A surface that mixes charged helices with a partly greasy loop poses a double problem for an antibody. Nonpolar side chains have to be covered, yet nearby charges and backbone groups must either keep their water or find new partners. The target here, a DUF4240 domain-containing protein from Bacteroidota, presented such a site, with lysines, carboxylates and aromatic rings on helices beside a loop carrying isoleucine, threonine and tryptophan.

The target sequence, possibly one domain of the full protein, was: MNSNELKSFWSVIEQSQNNVNRLQTILENYTKEELIKFQEIFVELSAELKDEPYIDYMEDSEDGIEDIANWIVSKGEIFYNNILNNPEKTPYSVENLTDEILYGIADDVCFEKYGITTGIW

The starting antibody Fv was: VH: QVQLVQSGAEVKKPGASVKVSCKASGYDFLIAGMHWVRQAPGQGLEWMGYIRILDAKTKYAQNFQDRVTMTRDTSISTAYMELSRLRSDDTAVYYCARYVTQDEEYTDEYWGQGTTVTVSS VL: DIVMSQSPSSLSASVGDRVTITCKSSQSVYKSFSGKELLAWYQQKPGKSPKLLIYWADKLASGVPDRFSGSGSGTDFTLTISSLQPEDFATYYCQQYADGYTFGQGTKLEIK

Residues were numbered sequentially along each chain, not by an antibody convention. All structures were computed, and every change in binding was a prediction rather than a measurement.

The first design, heavy-chain D103M, left computed binding about the same. Aspartate had sat near the like charge of target E33, whereas methionine lay against target K113 and Y114 and made a backbone hydrogen bond with K113. Heavy-chain Q102 gained contact with target E112, and heavy-chain E104 a salt bridge with target K32. Losses may have offset these gains: heavy-chain L30 left target W121, and light-chain F33 left target E28 and E112. The replacement was not kept.

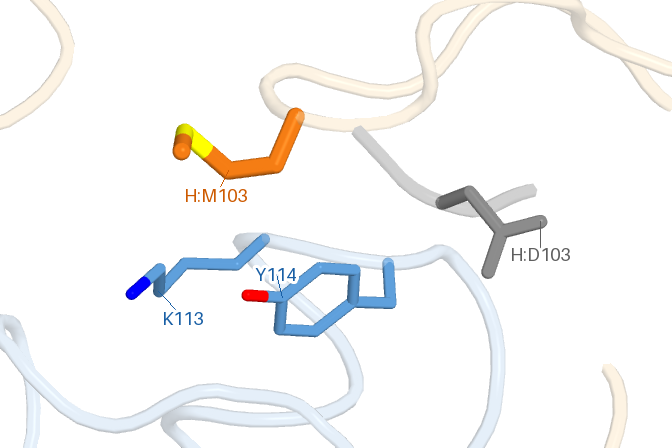
Heavy-chain D103M beside target K113 and Y114, with the old binder laid onto the new pose, the old side chain gray, the new one orange and target residues blue. In every panel, a dashed line is a polar contact in that particular model; the text goes by what most predictions agree on, which may be fewer bonds.

Heavy-chain T101D was predicted to diminish binding relative to the start. Threonine had rested against target Y114, their backbones joined by a hydrogen bond. The aspartate design could not be placed reliably, so a penalty for bringing charge against this aromatic patch was only a possible explanation.

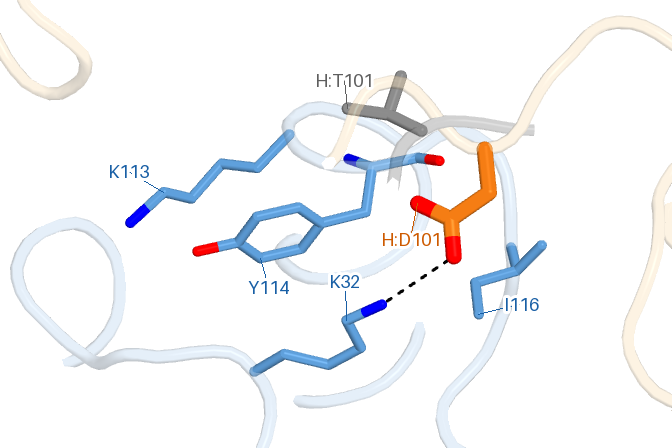
Heavy-chain T101D with target K32, K113, Y114 and I116.

With heavy-chain E104Y, predicted affinity decreased, and the start remained the best design so far. This CDR-H3 glutamate had made no consistent contact with the target, and the tyrosine design had no dependable pose. The contacts did not explain the loss.

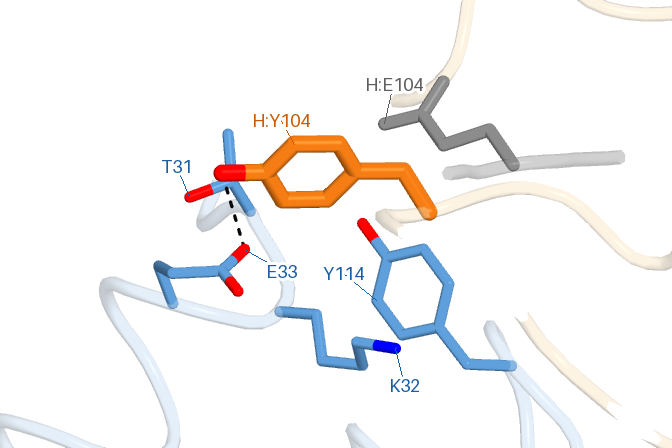
Heavy-chain E104Y with target T31, K32, E33 and Y114.

Light-chain F33L made computed binding go up sharply. In CDR-L1, phenylalanine had lain against target E28, E112 and K113. Leucine kept E28 and K113, while heavy-chain R52 lost its packing against target D108. The gain thus came without added contacts, perhaps because a smaller aliphatic group fitted more easily among the carbon stems of charged side chains. The replacement was carried forward.

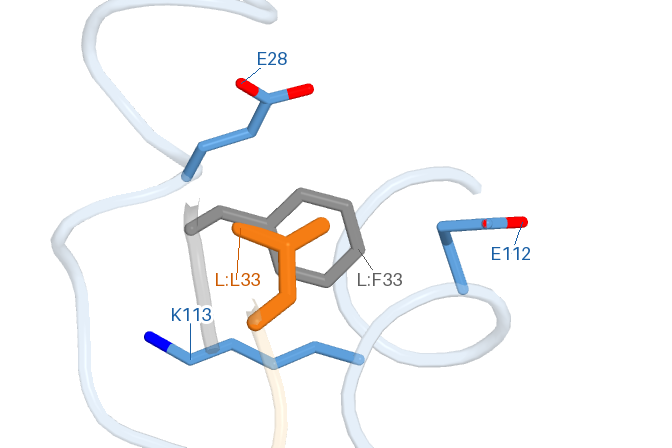
Light-chain F33L with target E28, E112 and K113.

On this new background, heavy-chain I31L caused the modelled interface to deteriorate markedly. The CDR-H1 position kept its backbone hydrogen bond with target T117 but lost its packing against target I116. Because leucine and isoleucine are isomers of similar hydrophobicity, the result suggested that the position of the branch mattered.

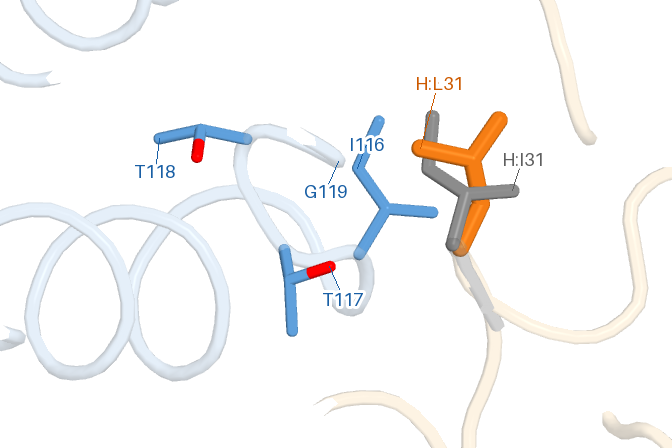
Heavy-chain I31L with target I116, T117, T118 and G119.

Heavy-chain G33L made little difference to predicted affinity and was not retained. Glycine in CDR-H1 had only grazed target F111, whereas leucine packed against it. Covering an aromatic ring usually helps, but the cost of accommodating a bulky side chain may have cancelled the benefit.

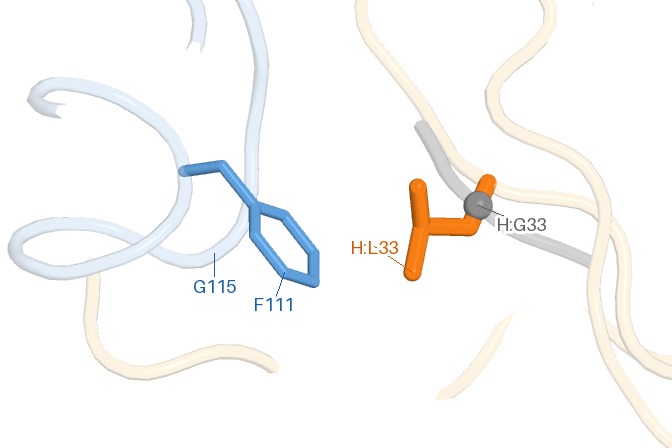
Heavy-chain G33L with target F111 and G115.

The replacement heavy-chain E105Y was computed to be strongly unfavorable. In the best design so far, this CDR-H3 glutamate formed a salt bridge with target K32. A neutral tyrosine could not reproduce that pairing, a plausible cause of the loss, although the new complex was too uncertain to inspect.

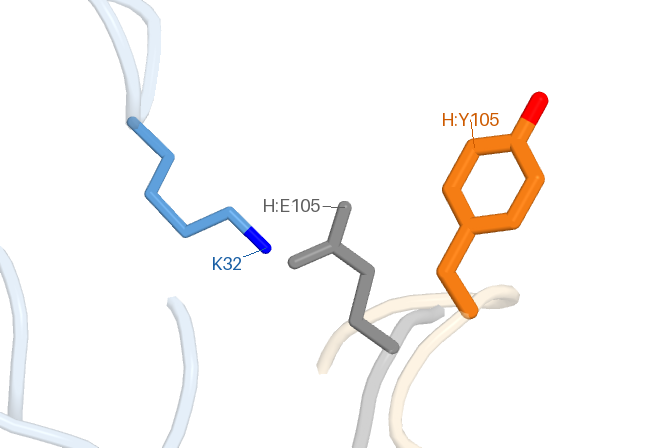
Heavy-chain E105Y with target K32.

Computed binding went down steeply with heavy-chain I31S. Serine preserved the backbone pairing with target T117 and added further hydrogen bonding to it, but the packing against target I116 disappeared. As with leucine, an intact backbone link seemed unable to make up for the missing nonpolar fit.

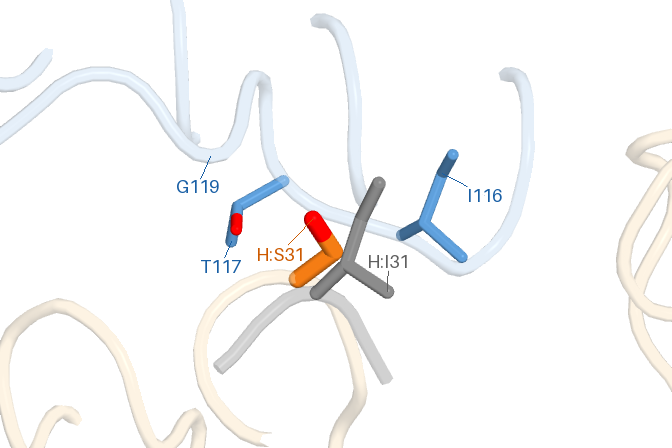
Heavy-chain I31S with target I116, T117 and G119.

Heavy-chain Q102T decreased predicted affinity. Glutamine in CDR-H3 had hydrogen-bonded to the backbone of target E112 and G115. The shorter threonine bonded instead to the backbone of target K113 and Y114, keeping the existing packing and backbone pairing with Y114, while heavy-chain R52 regained its packing against target D108. Glutamine's longer reach apparently gave it the better partners.

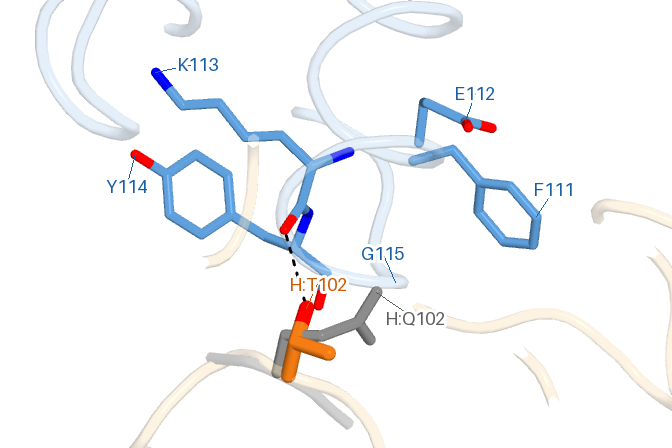
Heavy-chain Q102T with target F111, E112, K113, Y114 and G115.

The modelled interface deteriorated with heavy-chain D55P. Proline removed a CDR-H2 negative charge from beside target D108 and touched target D107, but other contacts shifted. Heavy-chain L54 traded packing against target T117 for a backbone hydrogen bond, heavy-chain L30 lost its hydrogen bond to that same threonine, and heavy-chain T101 left target I116. Constraining the backbone may have cost more than relieving the repulsion saved.

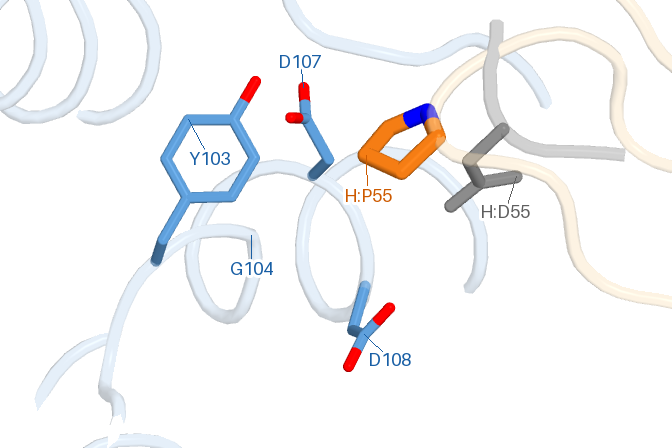
Heavy-chain D55P with target Y103, G104, D107 and D108.

Heavy-chain Y50W was computed to be unfavorable. Both tyrosine and tryptophan lay against target F111 from CDR-H2, so the larger ring found no new partner. The contacts left the decline unexplained.

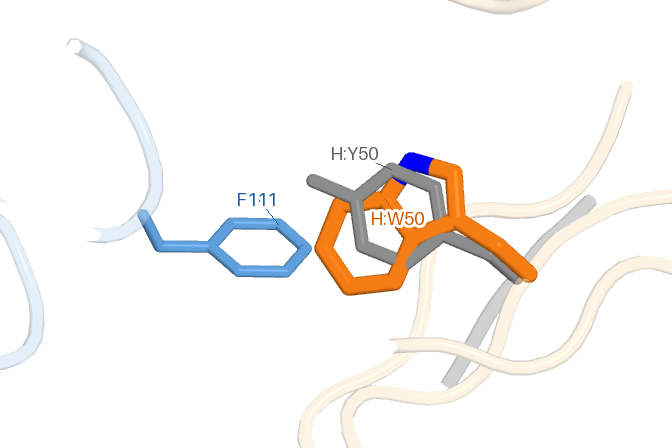
Heavy-chain Y50W with target F111.

The design carrying heavy-chain L54H showed a large decrease in predicted affinity. Leucine in CDR-H2 had nestled against target T117 and W121. Histidine kept T117 and both touched and hydrogen-bonded to target D107, but abandoned W121. The new polar interaction appeared to be poor compensation for uncovering the tryptophan.

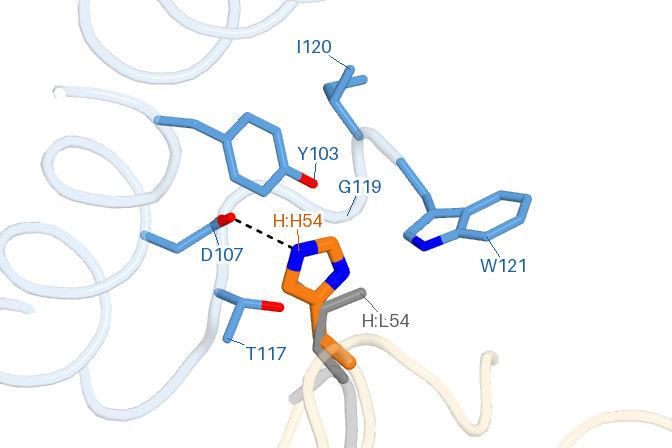
Heavy-chain L54H with target Y103, D107, T117, G119, I120 and W121.

Heavy-chain D103N was predicted to diminish binding greatly. In the best design so far, unlike the start, aspartate formed a salt bridge with target K32, packed against target K32, Y114 and I116, and paired with the Y114 backbone. Asparagine, similar in shape but neutral, gave no trustworthy pose. The charge probably mattered once it had a partner, which would also fit the tolerance of methionine earlier, when that bridge was absent.

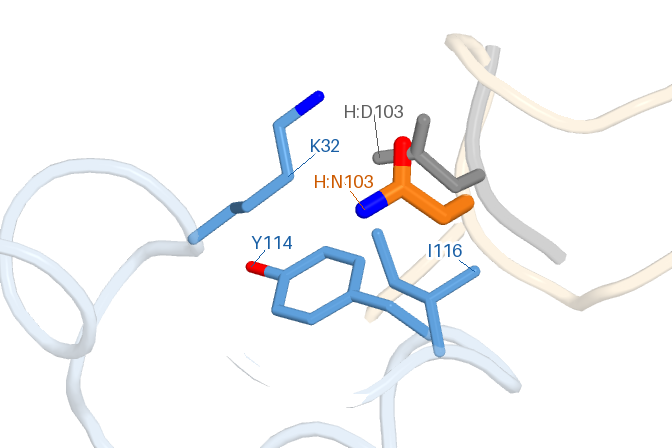
Heavy-chain D103N laid onto the earlier design's pose, with target K32, Y114 and I116.

With heavy-chain I31Y, computed binding went down a long way. Isoleucine had supplied packing against target I116 and a backbone hydrogen bond with target T117, while the placement of the tyrosine design was uncertain. Together with leucine and serine, the bulky ring pointed to a narrow preference for isoleucine's shape.

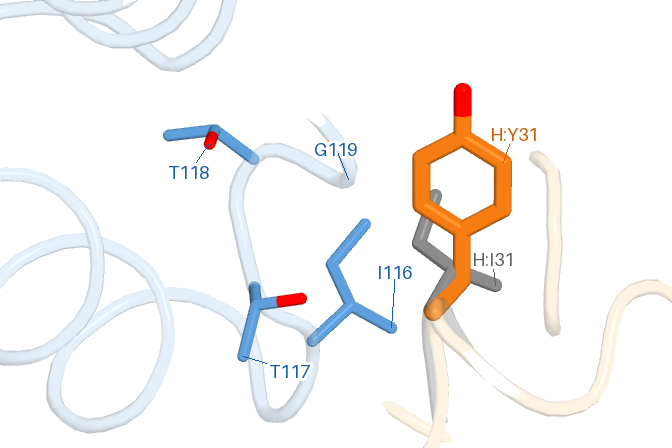
Heavy-chain I31Y with target I116, T117, T118 and G119.

Heavy-chain A32F was predicted to boost binding. Alanine in CDR-H1 had had no regular partner, whereas phenylalanine reached target I116, which heavy-chain T101 and D103 ceased to touch. An aromatic ring was probably a better cover for this hydrocarbon side chain than those polar residues. The replacement joined light-chain F33L in the best design so far.

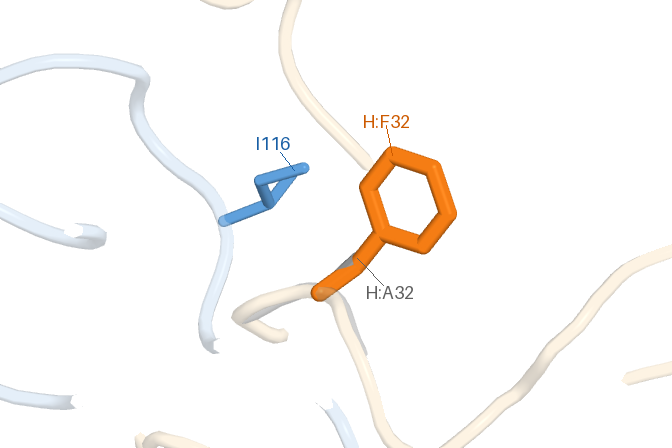
Heavy-chain A32F with target I116.

The modelled interface improved with heavy-chain G33A, and the replacement was kept. Alanine's methyl group settled against target F111, which glycine had scarcely reached, and light-chain S34 gained a hydrogen bond to the backbone of target K113. A methyl may have filled the gap without the bulk of leucine, although leucine had been tried before the neighboring phenylalanine was present.

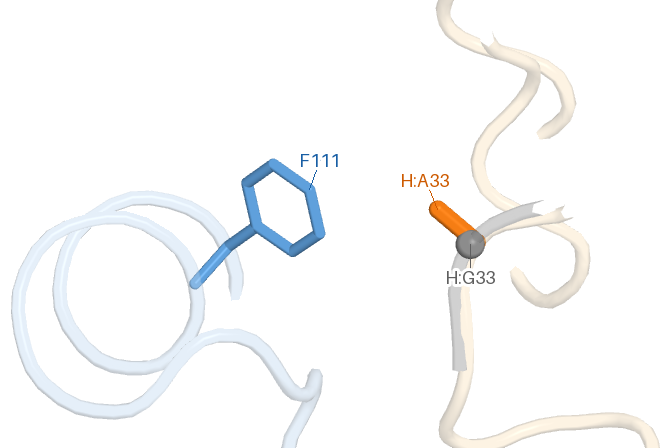
Heavy-chain G33A with target F111.

The best design overall combined heavy-chain A32F+G33A with light-chain F33L. Its predicted affinity was far above that of the start, and its interface was modelled with confidence.

Its sequence was: VH: QVQLVQSGAEVKKPGASVKVSCKASGYDFLIFAMHWVRQAPGQGLEWMGYIRILDAKTKYAQNFQDRVTMTRDTSISTAYMELSRLRSDDTAVYYCARYVTQDEEYTDEYWGQGTTVTVSS VL: DIVMSQSPSSLSASVGDRVTITCKSSQSVYKSLSGKELLAWYQQKPGKSPKLLIYWADKLASGVPDRFSGSGSGTDFTLTISSLQPEDFATYYCQQYADGYTFGQGTKLEIK

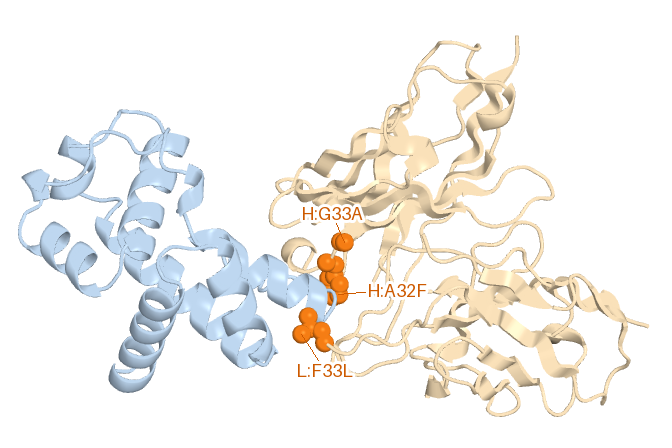
The whole final complex, with the target pale blue, the binder pale orange and the side chains that differ from the start as orange spheres.

The predictions favored closely fitted nonpolar side chains at the center of this site. Target I116 was best served by isoleucine at heavy-chain 31 and phenylalanine at heavy-chain 32, target F111 by alanine at heavy-chain 33 and tyrosine at heavy-chain 50, and target W121 by leucine at heavy-chain 54. Against target E28, E112 and K113, light-chain 33 did better with leucine than with phenylalanine.

Around this center, the favored model paired charges and satisfied backbone groups. Heavy-chain D103 and E105 met target K32, heavy-chain R52 and K57 met target D108, and light-chain K31 met target E112, although these basic binder residues were never varied. Heavy-chain 30 and 31 hydrogen-bonded to target T117, and heavy-chain 101 to 103 held the backbone around target Y114, with glutamine preferred over threonine at 102. In the heavy chain, the predictions argued against neutralizing the partners of target K32, placing aspartate at 101 or proline at 55, introducing tyrosine at 31 or 104 or tryptophan at 50, and giving up a fitted nonpolar contact for an extra hydrogen bond.